Student: The target is an NAD(P)-dependent oxidoreductase from Bacillota, possibly one domain of it: IQWTYISPGGFFNPEGKRTGTYQKGGDVLVLNSKGDSYISYEDYAIAVIDEIEQPKFKNQRFSVVGEAE

The starting minibinder is: QSSNFNFSARQERLRRTTIEIMRKRGFSEDETRAVAIALALPAAVAEDPDKEEEAQREVRRHGRAGKLSALIERASPNAKIPGLRIRVLNQ

In silico complex, binder last:
Amino acid sequence: IQWTYISPGGFFNPEGKRTGTYQKGGDVLVLNSKGDSYISYEDYAIAVIDEIEQPKFKNQRFSVVGEAE
Amino acid sequence: QSSNFNFSARQERLRRTTIEIMRKRGFSEDETRAVAIALALPAAVAEDPDKEEEAQREVRRHGRAGKLSALIERASPNAKIPGLRIRVLNQ
Repeated sequence: IQWTYISPGGFFNPEGKRTGTYQKGGDVLVLNSKGDSYISYEDYAIAVIDEIEQPKFKNQRFSVVGEAE
Repeated sequence: QSSNFNFSARQERLRRTTIEIMRKRGFSEDETRAVAIALALPAAVAEDPDKEEEAQREVRRHGRAGKLSALIERASPNAKIPGLRIRVLNQ
């Protein structure tokens, strides 16, 4: 069994816009350009789908952060 | 069997967007449905933490298709928002 865990960080924003971009933080929290651990619902979905399609974090955990635009 | 998880309008939008993206990338309908349901559940828990146990039951019931399964998991006991654990099952 191979697994991957993907965390939306500290603020999972229902009203955030889809930007199509995000950064990956491994076990270390990564902050966006405004200093926030934030991601929109739709950008998180993109991050999950990207990992399912091309797994890069097999048997690992990572978090994702996006930009508030 | 009789209980259905209720998603908010925002969560339904997330499900619909997930479905749209996955269809364009060529995932099967079953994989698409399972992932879209699974993705909406952490959002539901983020909006209402009291729903976490119900959401965990829902993802176990509906978050699997073929070799792919999804679970909800907190990164730590103190994390407010769960993430997704995705598994590829070999059989």

Where do they meet?

Tutor: The binder's first two helices cover a target helix running from Y41 to E53, while its second strand pairs with the backbone of target Q2, T4 and I6. All structures and outcomes here are computed, with nothing measured in a lab.

Student: What does R25→I do in the binder's first helix?

Tutor: It is predicted to impair binding severely. R25 lies against target I49 and forms salt bridges with D50 and E53. Isoleucine cannot pair with those acids, a likely cause, though the variant has no reliable pose to inspect.

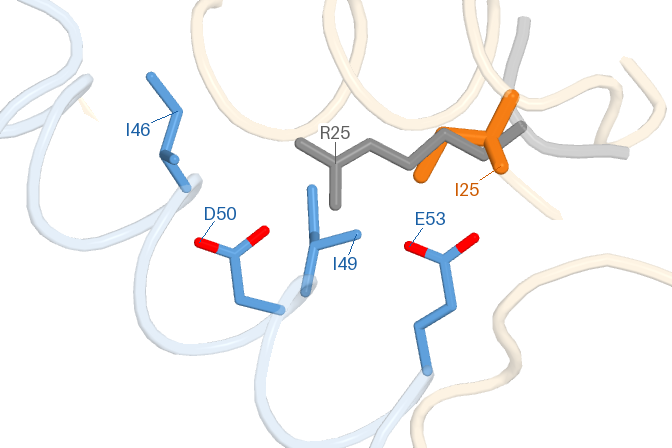
R25→I overlaid on the earlier pose near target I49, D50 and E53, with the old side chain gray, the new orange and target residues blue. The close-ups each come from a single predicted structure, whose polar contacts are dashed; the description keeps to bonds found in a majority of the models.

Student: And Q11→M, in the same helix?

Tutor: Predicted binding is impaired. Q11 has no stable contact and methionine only grazes target Y41, so the contacts leave this unexplained.

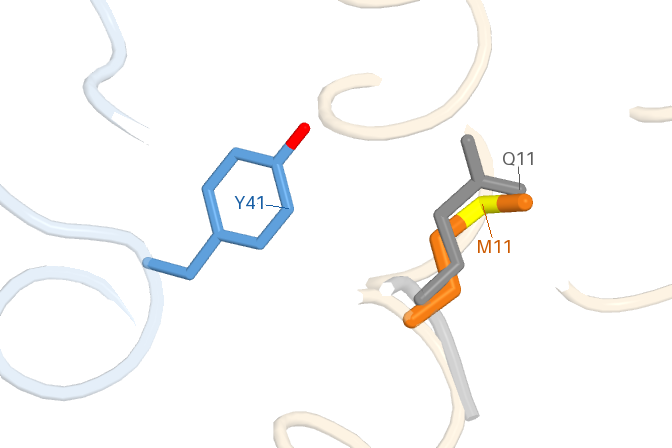
Q11→M beside target Y41.

Student: What about E73→A in the first strand?

Tutor: It is predicted to impair binding greatly. Alanine still touches target Y5, but the backbone hydrogen bond to it disappears. The pose shifts, costing contacts with target E15 and Y41, so glutamate may help seat the whole binder.

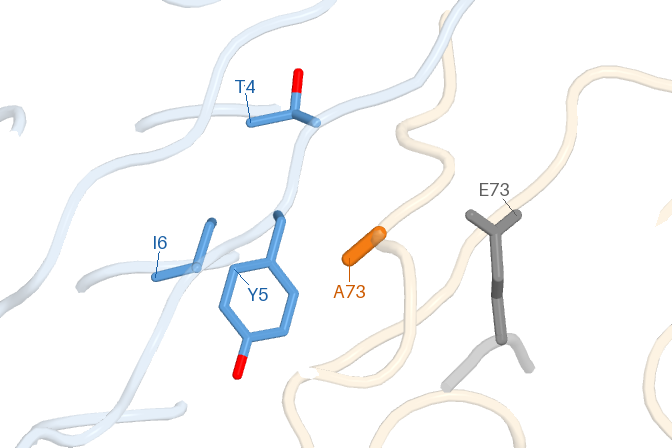
E73→A near target T4, Y5 and I6, with the old binder overlaid on the new pose.

Student: How does P42→H + D50→S + V88→W fare?

Tutor: This variant is predicted to improve binding and becomes the current lead. In the second helix, P42 only brushes target F12, whereas histidine rests against P8, F12 and Y44. In the second strand, W88 keeps the backbone pairing and adds packing against target Q2, W3, I52, P55 and K58. Binder position 50 has no stable contact either way. Fuller packing may help, but no mutation can take sole credit.

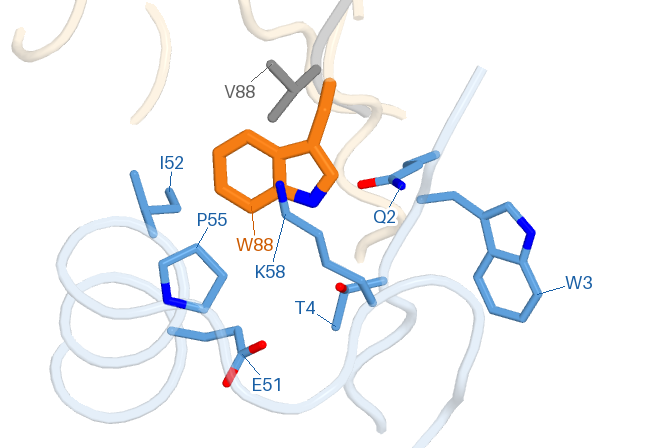
V88→W among target Q2, W3, I52, P55 and K58.

Student: What about Q56→M in the third helix?

Tutor: Predicted binding is essentially unchanged, so the lead stays. Neither side chain engages the target consistently.

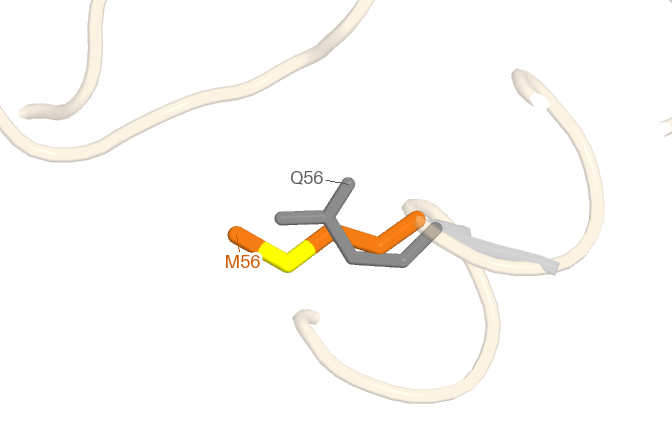
Q56→M, with no target residue near enough to draw.

Student: And W88→S?

Tutor: It makes little difference to predicted binding, and W88 stays. Serine gives up the ring's packing but keeps the backbone bond to target Q2, suggesting that this packing is dispensable.

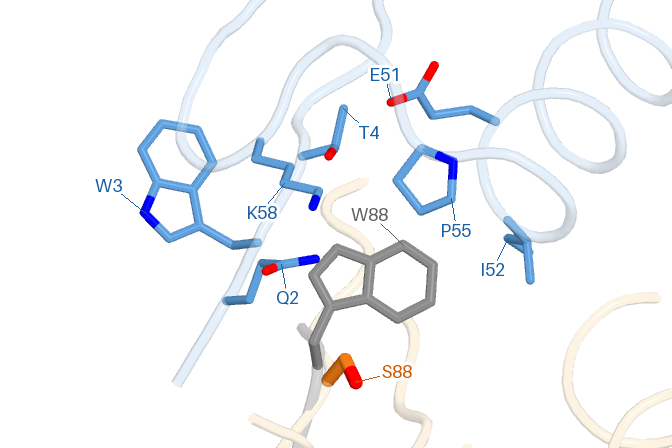
W88→S near target Q2, W3, P55 and K58.

Student: What does P82→Y do in the second strand?

Tutor: It is predicted to improve binding, and joins the current lead. Both residues barely reach target Y5 and P8, and binder A75 and I81 even lose some packing, so contacts do not explain the gain. Perhaps removing proline's constraint lets the strand settle better.

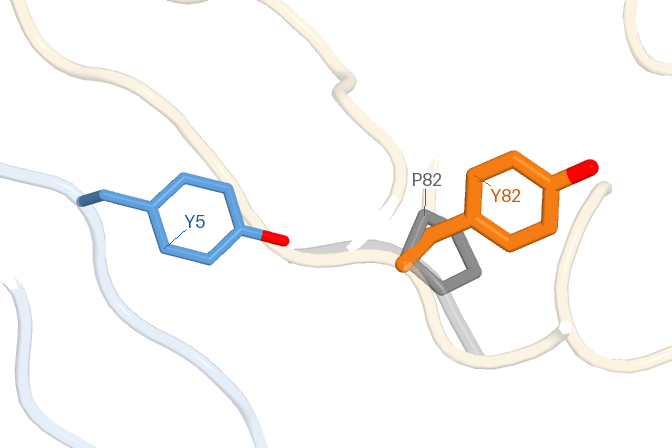
P82→Y beside target Y5.

Student: How about R10→E + L14→Y + F27→Y, in the first helix and the following loop?

Tutor: Together they impair predicted binding. R10's salt bridge with target E42 goes, and the new glutamate sits near target E15, a like charge. Y14 and Y27 add hydrogen bonds to the target backbone at Y41 and E53, respectively. Repulsion may outweigh those additions, but its effect is not isolated.

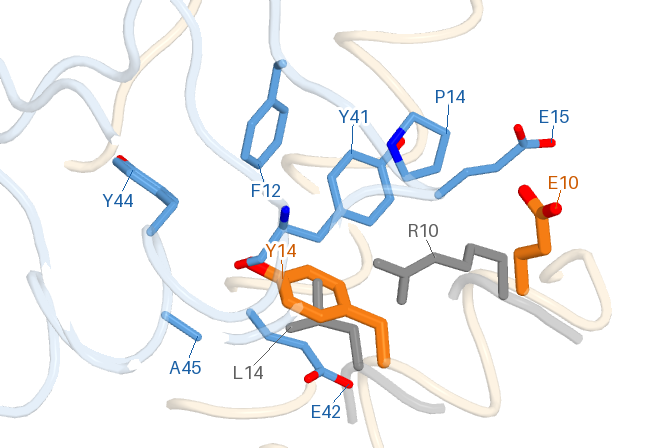
L14→Y and R10→E near target E15, Y41, E42 and A45.

Student: And A75→E, in the loop after the first strand?

Tutor: Predicted binding stays about level, so A75 remains. Glutamate gains a hydrogen bond to target S7 and trades a backbone bond to target R61 for a salt bridge. The cost of stripping water from the charge may cancel the benefit.

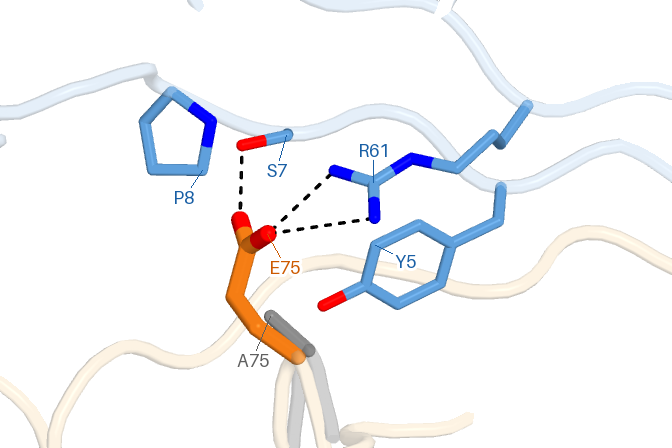
A75→E near target Y5, S7 and R61.

Student: What happens with H42→Q + R74→W + R87→G?

Tutor: The combination is predicted to impair binding. Q42 hydrogen-bonds to target Y44 but loses histidine's contact with P8, and G87 gives up packing against target I1. W74 adds a backbone bond to target Y5. Lost packing or a more flexible strand could be responsible.

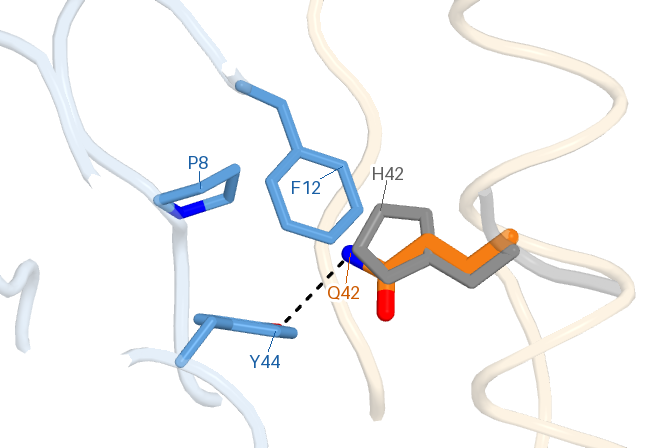
H42→Q beside target P8, F12 and Y44.

Student: What about W88→R?

Tutor: This mutation impairs predicted binding. Arginine keeps the backbone pairing with target Q2 and reaches I52, but loses the ring's contacts. Since serine is tolerated, the likelier problem is arginine itself, perhaps its positive charge in the region of target K58.

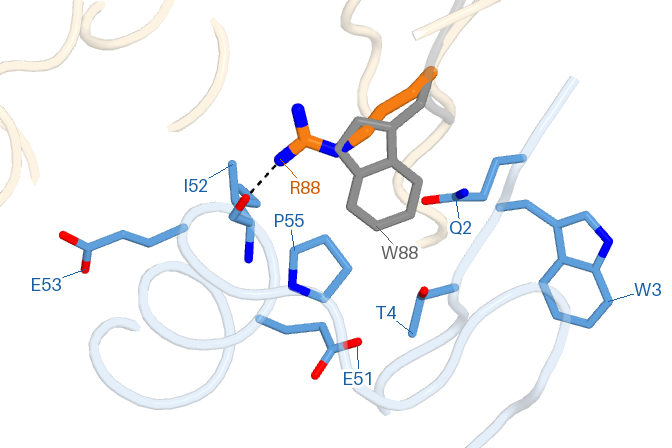
W88→R near target Q2, W3, I52 and P55.

Student: And A75→E + I81→R + R87→E?

Tutor: Predicted binding hardly moves, and the lead is unchanged. E75 again bonds to target S7. In the same loop, R81 turns glancing contacts into hydrogen bonds with the backbone of target G9 and G10, while E87 touches target I1 as arginine does. Extra polar contacts need not bring a net gain.

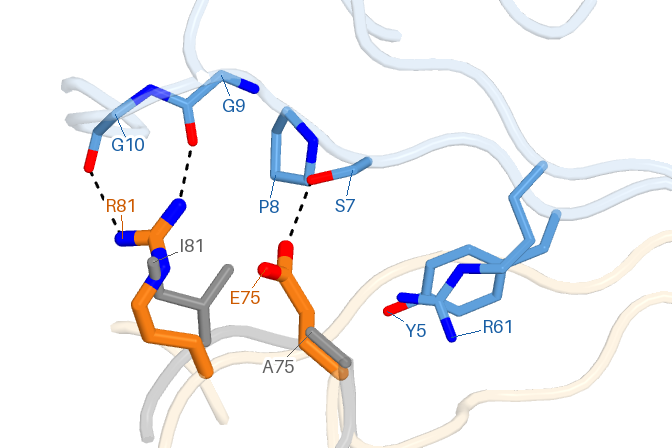
A75→E and I81→R near target S7, G9, G10 and R61.

Student: How does R13→P + I21→L + L84→F do?

Tutor: Predicted binding is heavily impaired. F84 still touches target V48, but loses leucine's backbone pairing with I6 and its contacts with Y44. L21 keeps target I46 and I49 but not R18. Position 13 has little contact either way, yet proline may distort the first helix, and binder R10 loses its salt bridge. Either strand or helix could be at fault.

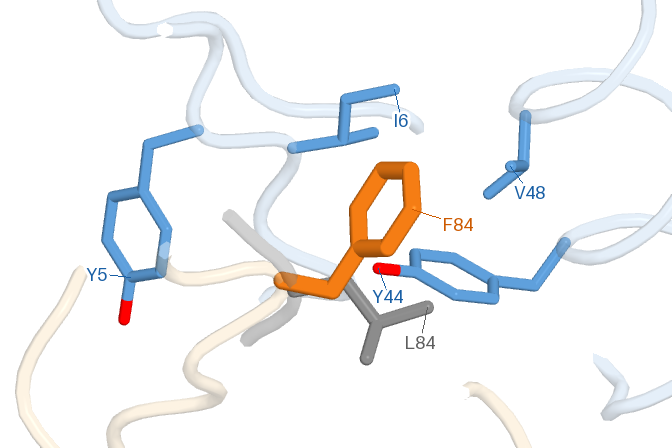
L84→F among target I6, Y44 and V48.

Student: What about A46→Y + R85→N + L89→N?

Tutor: These are predicted to impair binding. In the second helix, Y46 reaches target F11, F12 and P14, where alanine only skims F12. However, the asparagines largely surrender R85's packing against target W3 and Y5 and L89's against target I1, which may matter more.

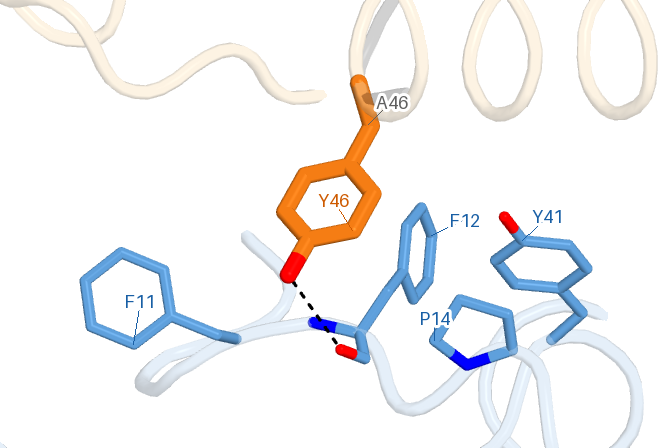
A46→Y near target F11, F12 and P14.

Student: And I21→V + R25→E + R85→I?

Tutor: They sharply impair predicted binding, leaving no trustworthy pose. In the lead, I21 touches target R18, I46 and I49, and R85 touches target W3 and Y5. Glutamate at 25 would face the target acids D50 and E53. Repulsion there fits the R25→I result, though the other mutations may contribute.

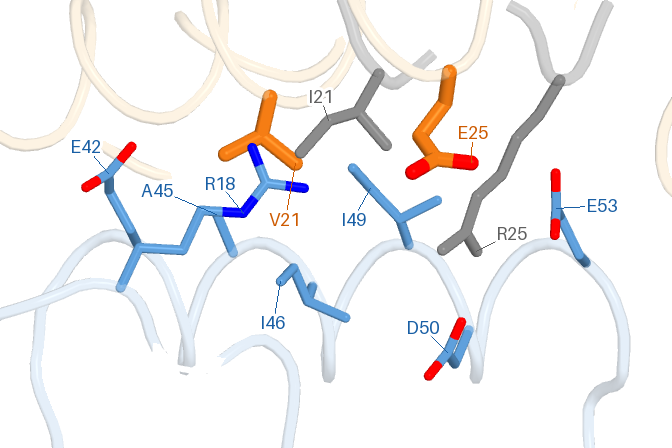
I21→V and R25→E near target I46, I49, D50 and E53.

Student: What does G83→P do in the second strand?

Tutor: It is predicted to impair binding drastically. Proline touches target Y5 and S7, but glycine's backbone bond to Y5 vanishes, as do those from binder E73 and A75 to the target. Proline has no amide hydrogen, and its ring probably crowds this junction.

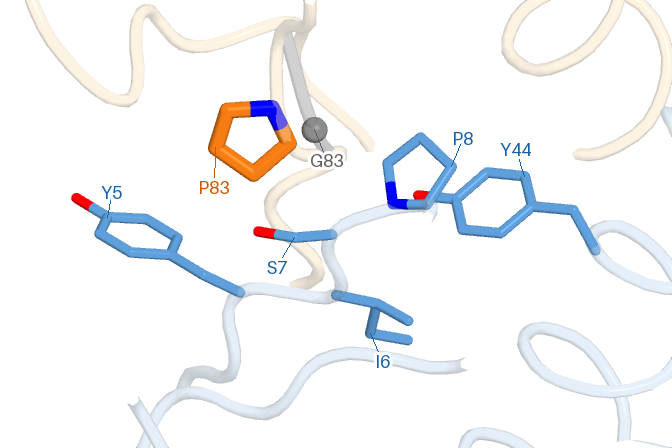
G83→P beside target Y5, I6 and S7.

Student: How about A43→L + R74→Q + Y82→F?

Tutor: Predicted binding is strongly impaired. Local contacts scarcely change: L43 still meets target Y41, and the other two remain peripheral. Elsewhere, binder R10 loses its bonds to target P14 and E42. The larger leucine might displace the helices, but that is tentative.

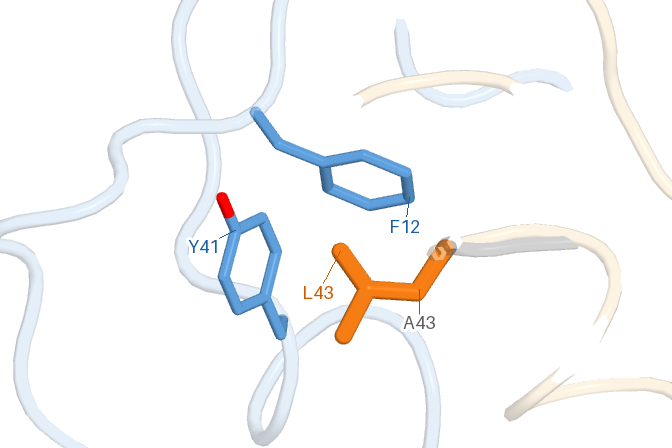
A43→L near target F12 and Y41.

Student: And Y82→F + R85→K + W88→R?

Tutor: This variant is predicted to impair binding. F82 stays peripheral, K85 keeps target W3 but loses Y5, and R88 retains backbone pairing without the ring's packing. W88→R is unfavorable alone, so it may account for the result.

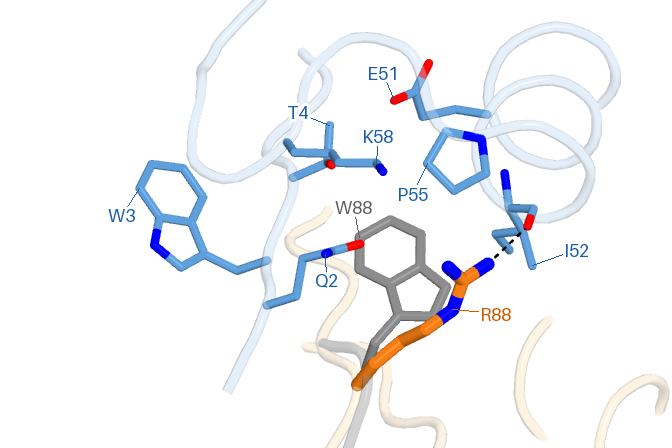
W88→R near target Q2, W3, I52 and K58.

Student: What happens with F27→L + R74→Y + G83→W?

Tutor: They are predicted to impair binding by a wide margin. L27 loses target I49 and I52, and Y74 has no stable contact. W83 spreads over target Y5, I6, S7, R61 and F62 but loses glycine's backbone bond. As with proline, crowding is plausible, though not isolated here.

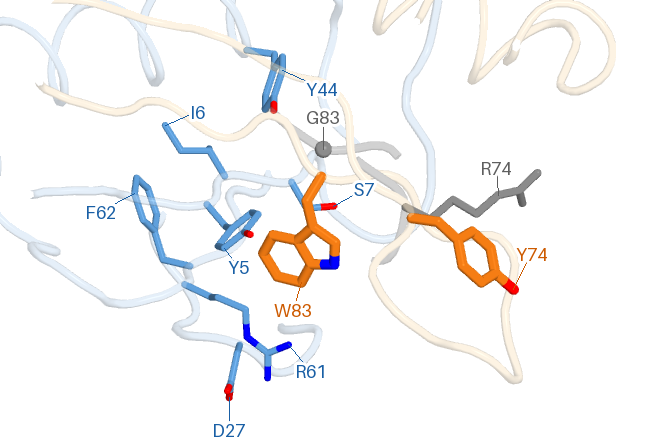
G83→W and R74→Y near target Y5, S7, R61 and F62.

Student: Which design comes out best overall?

Tutor: The one carrying P42→H + D50→S + P82→Y + V88→W, which has a confidently modelled interface and far better predicted binding than the start: QSSNFNFSARQERLRRTTIEIMRKRGFSEDETRAVAIALALHAAVAEDPSKEEEAQREVRRHGRAGKLSALIERASPNAKIYGLRIRWLNQ

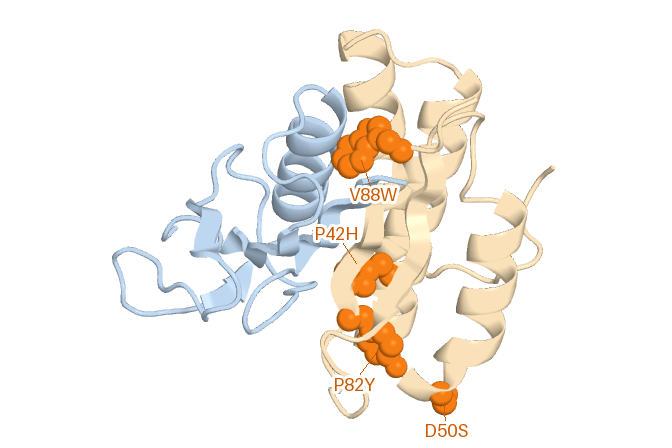
The final complex, with the target pale blue, the binder pale orange and the changed side chains as orange spheres.

Student: So what does this target want from a binder?

Tutor: Along the target helix, the predictions favor hydrophobic packing flanked by positive charge. Binder L14, I21, M22, F27, V35, L39 and a small A43 cover the surface from target Y41 to I52. Binder R25 pairs with target D50 and E53, and binder R10 with target E42. Histidine at binder 42 appears to suit target P8, F12 and Y44.

Along the target strand, they favor backbone pairing through binder L84, I86 and position 88, supported by E73, glycine at 83, tyrosine over proline at 82, and packing from R85 and L89. Position 88 accepts tryptophan or serine. They argue against arginine there, losing the positive charge at 25, proline or bulk at 83, and any new contact bought at the expense of the strand's backbone hydrogen bonds.